# Side-chain swaps in a nanobody against an archaeal Lrp/AsnC family transcriptional regulator

Target sequence: MMTMGSDMEQALTALYGEDQVAAVITLKVDTKEADRIATEIAKFDVVYDVYLVTGDTDIVAKARFKNYKGLKDFVLSSLAPISGIKDTKTLMVVTTYKEGGQSRAQS

Starting nanobody, numbered sequentially along its chain: QVQLQESGGGLVQPGGSLRLSCAASGRISSTDINSWFRQAPGKEREFVAVALFSIGRAFYADSVQGRFTVSRDDAKNTVYLQMNSLKPEDTAVYYCAILRIRGIDDMTVYWGQGTQVTVSS

Predicted structure:
Amino acid sequence: MMTMGSDMEQALTALYGEDQVAAVITLKVDTKEADRIATEIAKFDVVYDVYLVTGDTDIVAKARFKNYKGLKDFVLSSLAPISGIKDTKTLMVVTTYKEGGQSRAQS
Amino acid sequence: QVQLQESGGGLVQPGGSLRLSCAASGRISSTDINSWFRQAPGKEREFVAVALFSIGRAFYADSVQGRFTVSRDDAKNTVYLQMNSLKPEDTAVYYCAILRIRGIDDMTVYWGQGTQVTVSS
């Protein structure tokens, strides 16, 4: 039985439990620092894809975590200290339909 | 903006059943997380159920496991809480909620107004 915290935090933790949690992380960075930052992000074991991209964001990374707490800790303790990041958005993956060129789910 | 309205509460005898409805209006996402909470007089609001219907996952508080079931009618934009084998301890105001996650730092919770459930002989 989990210790009571915020009721919504408890609900979210229960829903994601011990199942692997995947995230798509987008980063806006100083353009001259983009290669350095992407290289640093690529060194994290939880990160399996990193791209420099065109458009409204600069770097897109894909990462996997053991649970929701792992994702939260990574964003706060690993990503946040990297200098040169202007903005970060972490999108929690609900369902993977295709990955690595391989289909995962049928809709 | 999402607006939520619960209905279906009322007075019921121990052992009885009720089905609560949570009607949603506004822009709804398939990845929104639906939840039910309850608050009894003089107690803190407590978790009852949570569901992410797009992947068929639901979880329940231990106190209601096996007695309560969440479901959704997509055509009506309505989530249900089926409450069976009701006990006096289930007496509370029941709230539905939607958690919309745009990112780890960008979460919005939409709350309904609540509906009273009273289980009494």
């Amino acid at each position: 039985m989990m210790t009571m915290g915020s009721d919504m935090e408890q609900a979210l933790t229960a829903l994601y439990g011990e199942d692997q949690v995947a995230a798509v992380i987008t980063l806006k960075v100083d353009t001259k620092e983009a290669d350095r930052i992407a290289t640093e992000i690529a060194k994290f074991d939880v990160v399996y894809d990193v791209y420099l991209v065109t458009g409204d964001t600069d770097i897109v990374a894909k990462a996997r975590f053991k649970n929701y707490k792992g994702l939260k800790d990574f964003v706060l303790s690993s990503l946040a200290p990297i200098s040169g990041i202007k903005d970060t958005k972490t999108l929690m993956v609900v369902t993977t339909y295709k990955e690595g060129g391989q289909s995962r789910a049928q809709s | 903006q999402v607006q939520l309205q619960e209905s279906g509460g009322g007075l019921v005898q121990p052992g009885g059943s009720l089905r609560l409805s949570c009607a949603a209006s506004g822009r709804i996402s398939s990845t929104d997380i639906n939840s039910w909470f309850r608050q009894a007089p003089g107690k803190e609001r407590e978790f009852v159920a949570v569901a992410l219907f797009s992947i068929g996952r639901a979880f329940y508080a231990d106190s209601v496991q096996g007695r309560f079931t969440v479901s959704r009618d997509d055509a009506k934009n309505t989530v249900y809480l089926q409450m069976n084998s009701l006990k006096p301890e289930d007496t509370a105001v029941y709230y539905c909620a939607i958690l919309r996650i745009r990112g780890i730092d960008d979460m919005t919770v939409y709350w309904g107004q609540g509906t009273q459930v009273t289980v009494s002989s």

All structures and binding effects here come from computer prediction, not measurement.

## Round 1: Arg57→Leu/Met107→Leu

The starting nanobody is the first parent sequence, the best design so far. It has no reliable modelled pose, so its contacts are unknown. What do leucines at position 57 in CDR2 and 107 in CDR3 do?

Result: Predicted binding is reduced. The pose remains uncertain, and neither swap can be blamed alone.

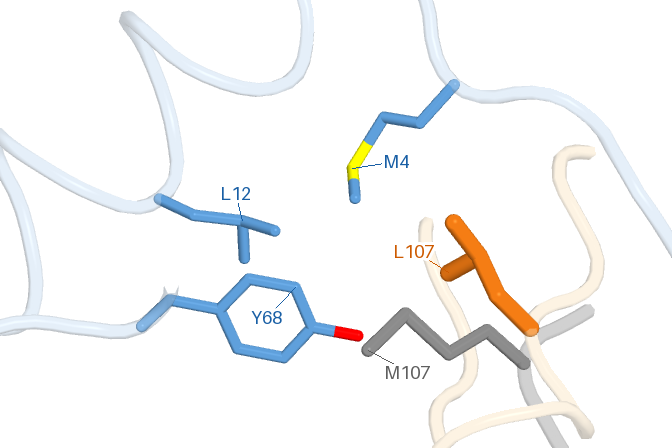
Met107→Leu near target Met4, Leu12 and Tyr68, with the old side chain gray, the new one orange and target residues blue. Throughout, dashed lines are the polar contacts of just the one model drawn; some don't hold up in repeat predictions, and the text doesn't count them.

## Round 2: Leu99→His

What happens when a polar ring replaces Leu99 in CDR3, whose partners are unknown?

Result: The design ranks about level with the parent sequence. With neither reliably placed, this says little about the position's preferences.

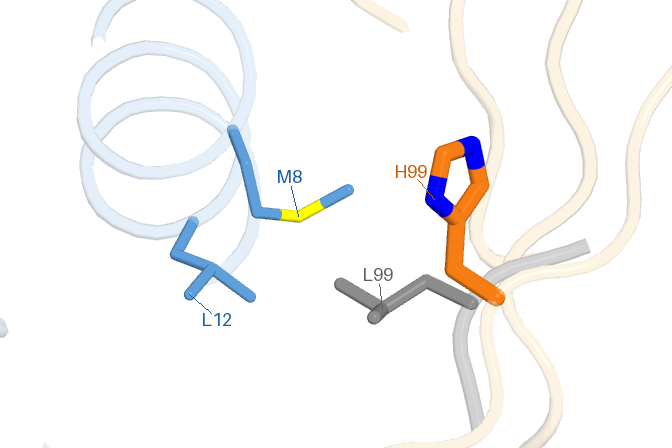
Leu99→His with target Met8 and Leu12.

## Round 3: Ala97→Thr

Ala97, at the base of CDR3, also has no established contacts. How does the larger, hydroxyl-bearing threonine compare?

Result: Predicted binding is essentially unchanged, and no dependable pose emerges.

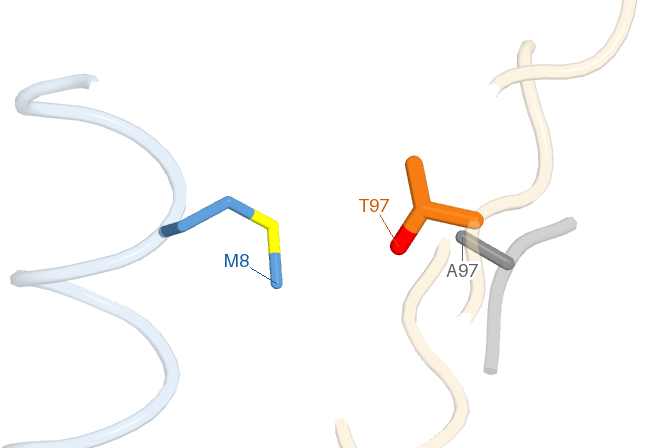
Ala97→Thr with target Met8.

## Round 4: Ile55→Val/Ile104→Pro

Neither isoleucine has known partners. What follows from shortening one in CDR2 and replacing the other with rigid proline in CDR3?

Result: The rank hardly moves, though contacts now appear. Val55 touches target Thr95. Pro104 rests against target Lys72, Val75 and Thr90, and its backbone hydrogen-bonds to target Tyr68. Neither swap is kept.

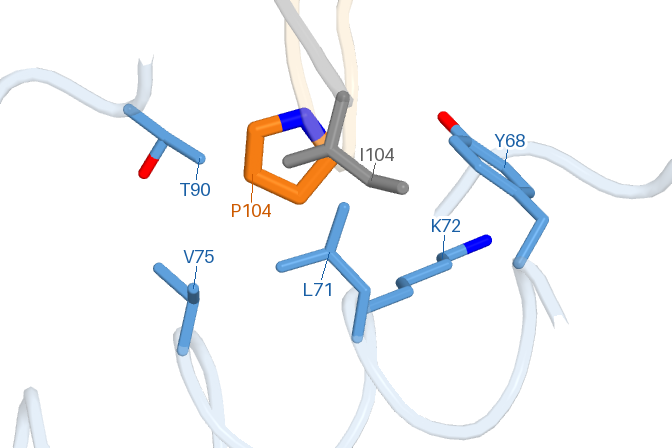
Ile104→Pro with target Tyr68, Leu71, Lys72, Val75 and Thr90.

## Round 5: Asn34→Val/Ile104→Leu

Both residues lack defined contacts in the parent sequence. What if Asn34 in CDR1 turns nonpolar while Ile104 changes its branching?

Result: Predicted binding stays about the same, and both swaps are dropped. Leu104 meets target Tyr68, Lys72 and Val75, while Val34 finds no consistent partner.

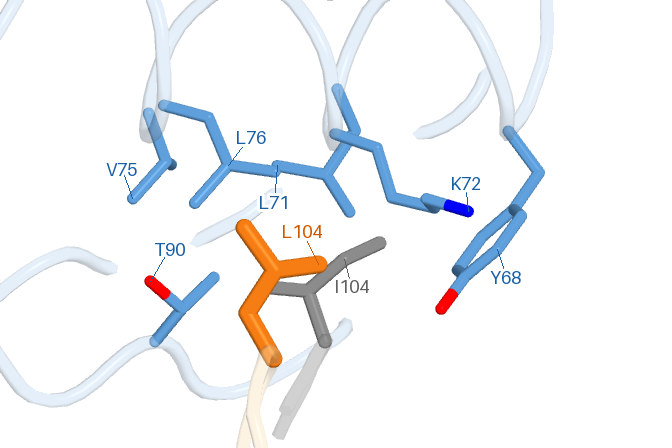
Ile104→Leu with target Tyr68, Leu71, Lys72, Val75, Leu76 and Thr90.

## Round 6: Phe59→Tyr

Phe59 in CDR2 has no assigned partner. What does adding a hydroxyl to its ring do?

Result: The design ranks much as before. Tyr59 lies against target Ala14, to no evident advantage.

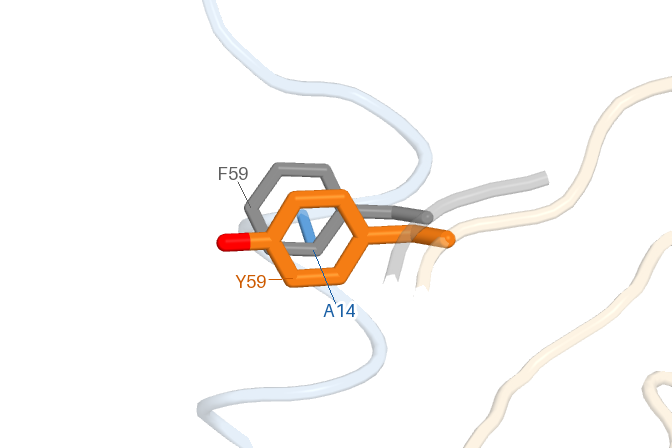
Phe59→Tyr with target Ala14.

## Round 7: Leu52→Ile

Leu52 in CDR2 is likewise unplaced. How does its isomer fare?

Result: There is no clear change in predicted binding, although Ile52 touches the nonpolar target residues Leu15 and Val94.

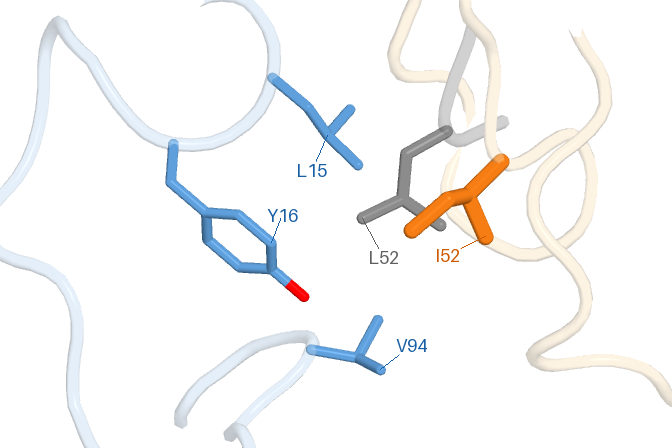
Leu52→Ile with target Leu15, Tyr16 and Val94.

## Round 8: Leu52→Phe

What about an aromatic ring in place of the same leucine?

Result: The rank again holds steady, this time without a trustworthy pose. The starting nanobody remains the parent sequence.

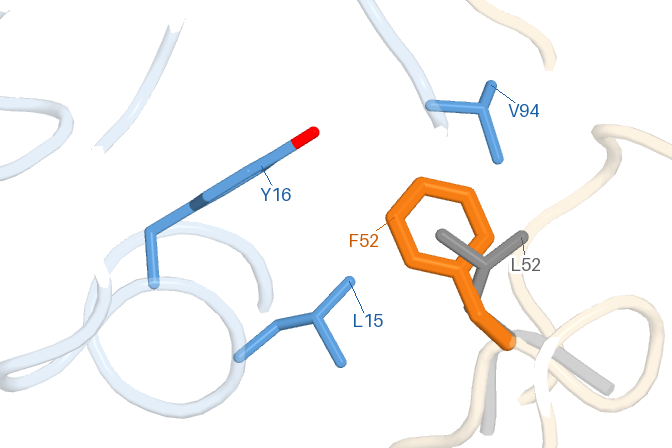
Leu52→Phe with target Leu15, Tyr16 and Val94.

## Round 9: Ile101→Val/Ile104→Leu

Neither of these CDR3 isoleucines has established contacts. What happens when one is trimmed and the other becomes leucine?

Result: The modelled interface improves, giving a new parent sequence. Val101 only grazes target Met92. Leu104 nestles among target Tyr68, Leu71, Lys72, Val75 and Thr90, and forms a backbone-to-backbone hydrogen bond with that threonine. It plausibly anchors the loop in a largely nonpolar pocket, but it brought no gain alongside Val34, so the credit belongs to the pair.

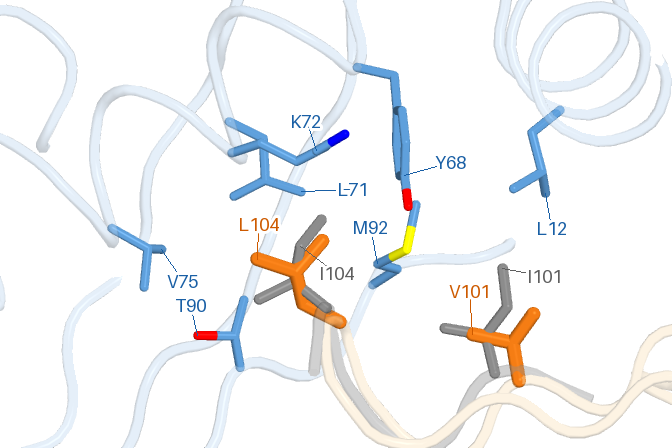
Ile101→Val/Ile104→Leu with target Leu12, Tyr68, Leu71, Lys72, Val75, Thr90 and Met92.

## Round 10: Leu104→Val

Leu104 occupies that pocket and bonds to the backbone of target Thr90. How does a shorter nonpolar residue compare?

Result: Predicted binding is about unchanged, so leucine stays. Val104 loses target Tyr68 and the hydrogen bond but keeps the other pocket contacts.

The pose also shifts. Nanobody Phe37 and Arg45 leave target Asp7, breaking the arginine's salt bridge, and nanobody Leu99 leaves target Leu12. New contacts may compensate: nanobody Phe37 reaches target Met2, and nanobody Phe59 reaches target Gln10 and Ala11.

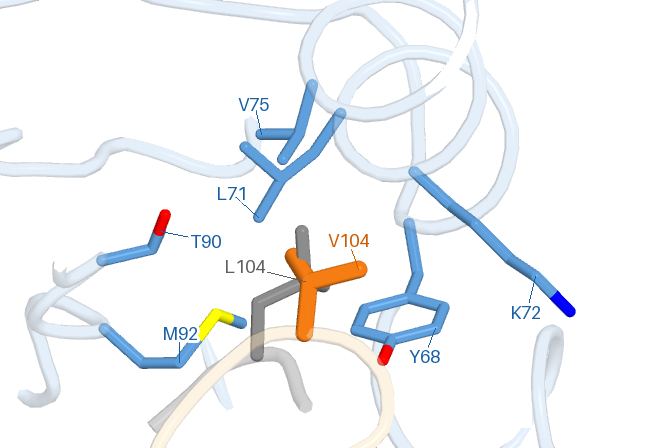
Leu104→Val with target Tyr68, Leu71, Lys72, Val75, Thr90 and Met92.

## Round 11: Arg57→Phe

Arg57 in CDR2 hydrogen-bonds to the backbone of target Leu15. What does a nonpolar ring do here?

Result: The design ranks lower and cannot be placed reliably. Phenylalanine's side chain cannot donate a hydrogen bond, which may explain the drop.

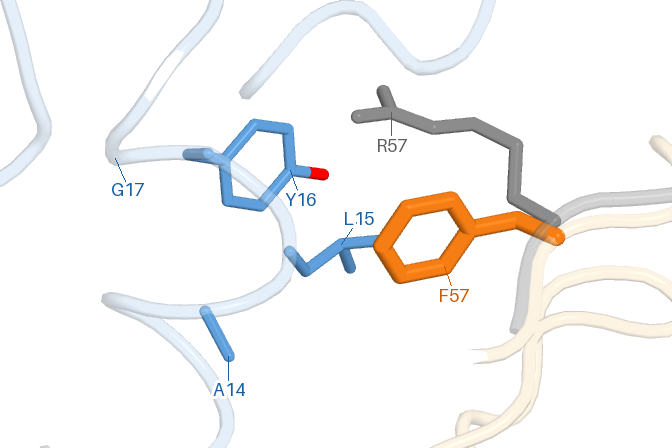
Arg57→Phe with target Ala14, Leu15, Tyr16 and Gly17.

## Round 12: Leu104→Asn

Leu104 sits between target Thr90 and the helix bearing target Tyr68, Leu71, Lys72 and Val75. How does a polar residue of similar size fare?

Result: Predicted binding is far weaker, and the pose becomes uncertain. Burying an amide among nonpolar groups probably costs it the hydrogen bonds it makes with water.

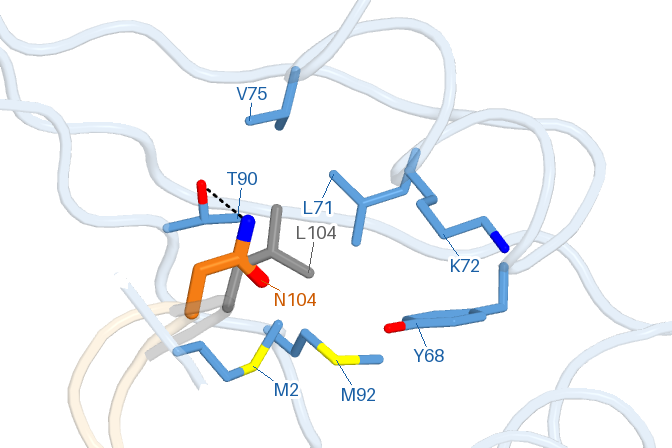
Leu104→Asn with target Tyr68, Leu71, Lys72, Val75, Thr90 and Met92.

## Round 13: Val50→Asp/Leu104→Thr

Val50 in CDR2 touches target Ala11 and Leu15, and Leu104 fills its pocket. What follows from a charge at the first site and a hydroxyl at the second?

Result: The modelled interface deteriorates sharply, leaving no dependable pose. Both swaps bring polar groups to nonpolar surfaces, and this round cannot separate their effects.

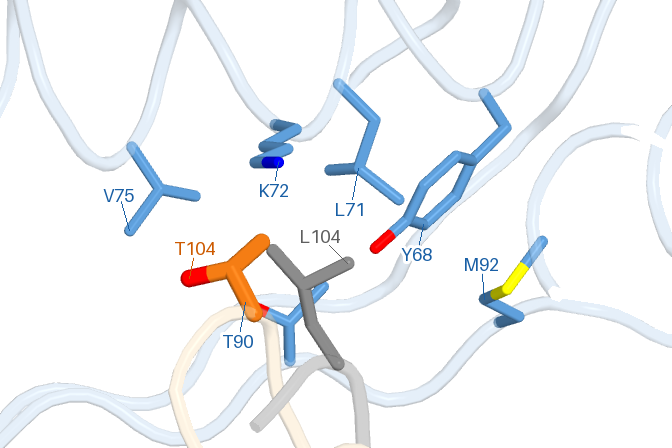
Leu104→Thr with target Tyr68, Leu71, Lys72, Val75, Thr90 and Met92.

## Round 14: Phe59→Tyr/Val101→Phe

Phe59 rests on target Ala14 and Leu15, while Val101 skims target Met92. What does enlarging both do?

Result: Predicted binding is reduced, and the pose is unresolved. Tyr59 alone was neutral, which casts suspicion on the bulky Phe101, but that test used a different parent sequence.

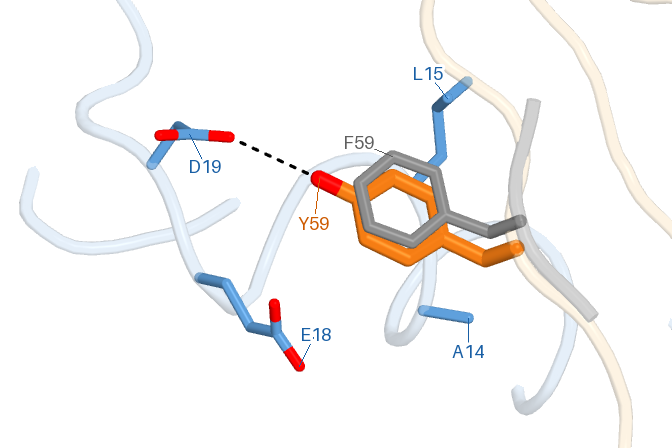
Phe59→Tyr with target Ala14, Leu15, Glu18 and Asp19.

## Round 15: Arg57→Tyr

Arg57 donates a hydrogen bond to the backbone of target Leu15. How does a ring with a hydroxyl compare?

Result: This variant is predicted to bind more weakly. Tyr57 merely brushes target Leu15, without the bond. Together with the leucine and phenylalanine variants, this suggests that arginine's long, charged donor group matters.

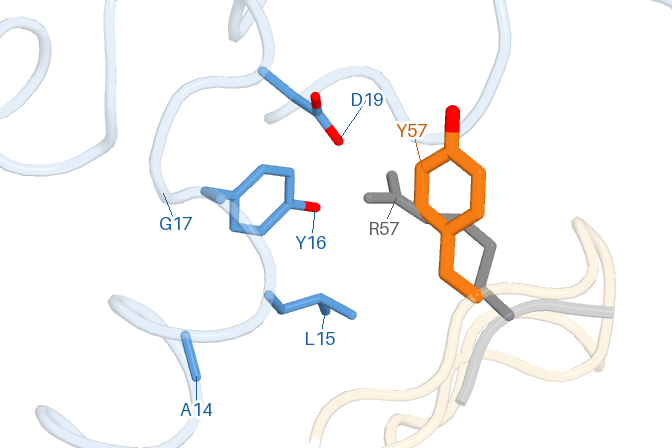
Arg57→Tyr with target Ala14, Leu15, Tyr16, Gly17 and Asp19.

## Round 16: Gly103→Tyr

Gly103 in CDR3 makes only slight contact with target Thr90. What happens when it gains a large side chain?

Result: Predicted binding is stronger, and this becomes the parent sequence. Tyr103 lies along the target strand at Lys89, Thr90 and Leu91. Covering that surface apparently outweighs the loss of nanobody Ile55's contact with target Val94.

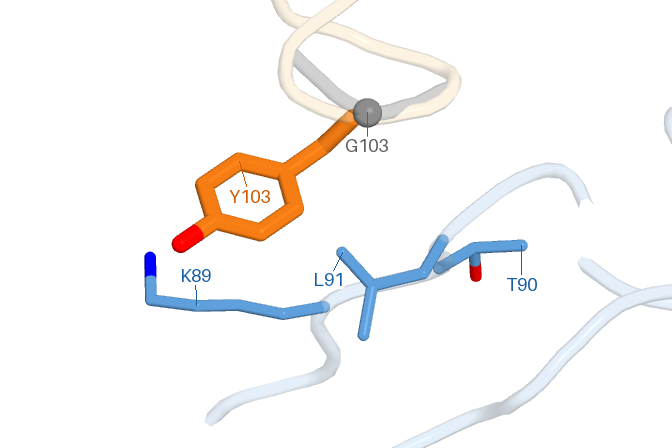
Gly103→Tyr with target Lys89, Thr90 and Leu91.

## Round 17: Leu104→Thr

Leu104 still touches target Tyr68, Leu71, Lys72, Val75 and Thr90. What does threonine do as a single swap?

Result: The design ranks lower. Thr104 keeps target Leu71, Thr90 and the backbone bond, and adds target Met92, but loses the other pocket contacts. Similarly shaped valine was tolerated in the previous parent sequence, so polarity is the likelier problem.

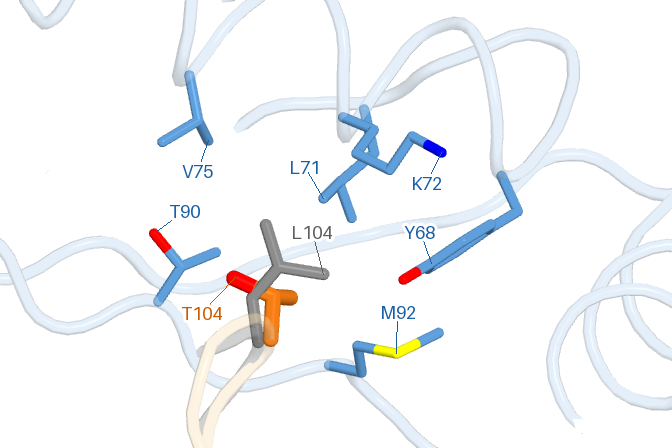
Leu104→Thr with target Tyr68, Leu71, Lys72, Val75, Thr90 and Met92.

## Round 18: Tyr103→Gln

Tyr103 covers target Lys89, Thr90 and Leu91. How does a flexible amide compare?

Result: Predicted binding is weaker. Gln103 touches target Lys89 and hydrogen-bonds to the backbone of target Thr90, but loses target Leu91. The ring's broad contact seems worth more than the new bond.

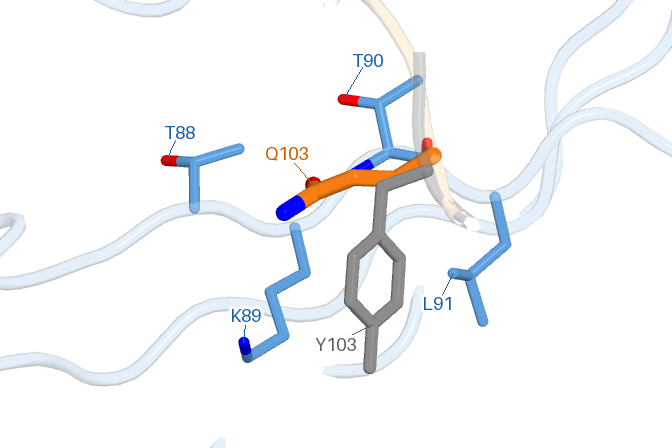
Tyr103→Gln with target Thr88, Lys89, Thr90 and Leu91.

## Round 19: Phe59→Pro

Phe59 leans on target Ala14 and Leu15. What does the compact ring of proline do there?

Result: The design is predicted to bind more tightly, and the swap is kept. Pro59 touches the same target residues, so the contacts do not explain the gain. A stiffer backbone is one possibility.

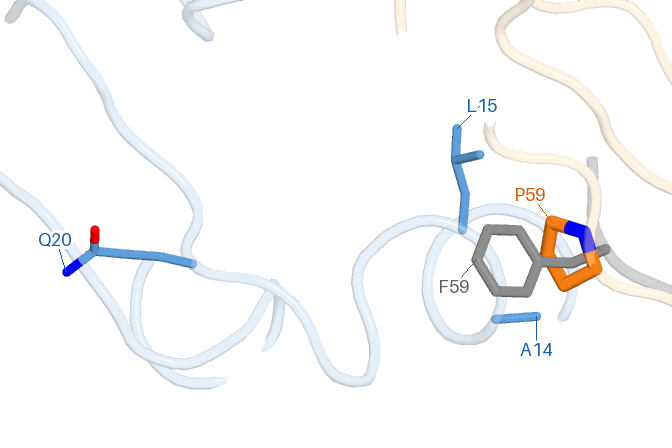
Phe59→Pro with target Ala14, Leu15 and Gln20.

## The overall best design

The best design carries Phe59→Pro/Ile101→Val/Gly103→Tyr/Ile104→Leu. It ranks far higher than the starting nanobody, and its predicted interface is moderately confident.

Final sequence: QVQLQESGGGLVQPGGSLRLSCAASGRISSTDINSWFRQAPGKEREFVAVALFSIGRAPYADSVQGRFTVSRDDAKNTVYLQMNSLKPEDTAVYYCAILRVRYLDDMTVYWGQGTQVTVSS

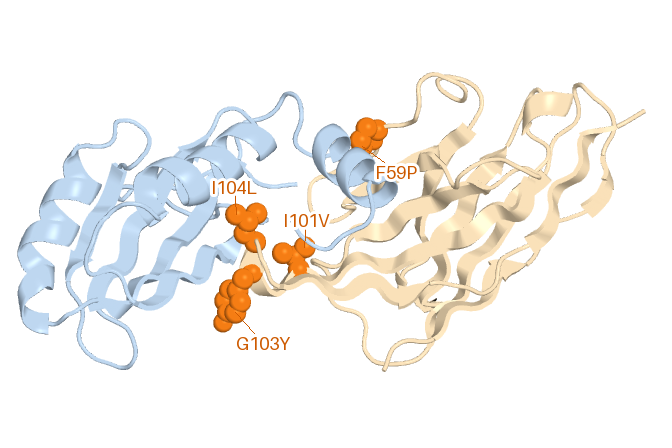
The final complex, with the target pale blue, the nanobody pale orange and side chains that differ from the start as orange spheres.

## What this target wants from a binder

The predictions favor a nonpolar side chain at nanobody position 104, in the pocket formed by target Tyr68, Leu71, Lys72, Val75 and Thr90. Leucine and valine perform similarly there. Next door, they favor tyrosine over glycine or glutamine at 103, covering target Lys89 to Leu91. In CDR2, they favor proline at 59, against target Ala14 and Leu15, and arginine at 57, which in the final model bonds to the backbone of target Leu15 and forms a salt bridge with target Asp19.

Much of the remaining modelled interface is nonpolar, though less well tested. Nanobody Ile33, Phe47, Val50 and Leu52 cover target Ala11, Ala14 and Leu15. Nanobody Phe37, Leu99, Met107, Val109 and Trp111 gather around target Met4, Met8 and Leu12. Nanobody Thr31 and Ile55 touch target Val94, and nanobody Arg45 pairs with target Asp7.

The predictions argue against polar side chains at nanobody position 104 and aromatic replacements for Arg57. Aspartate at 50 and phenylalanine at 101 are also suspect, although each appears only alongside another swap.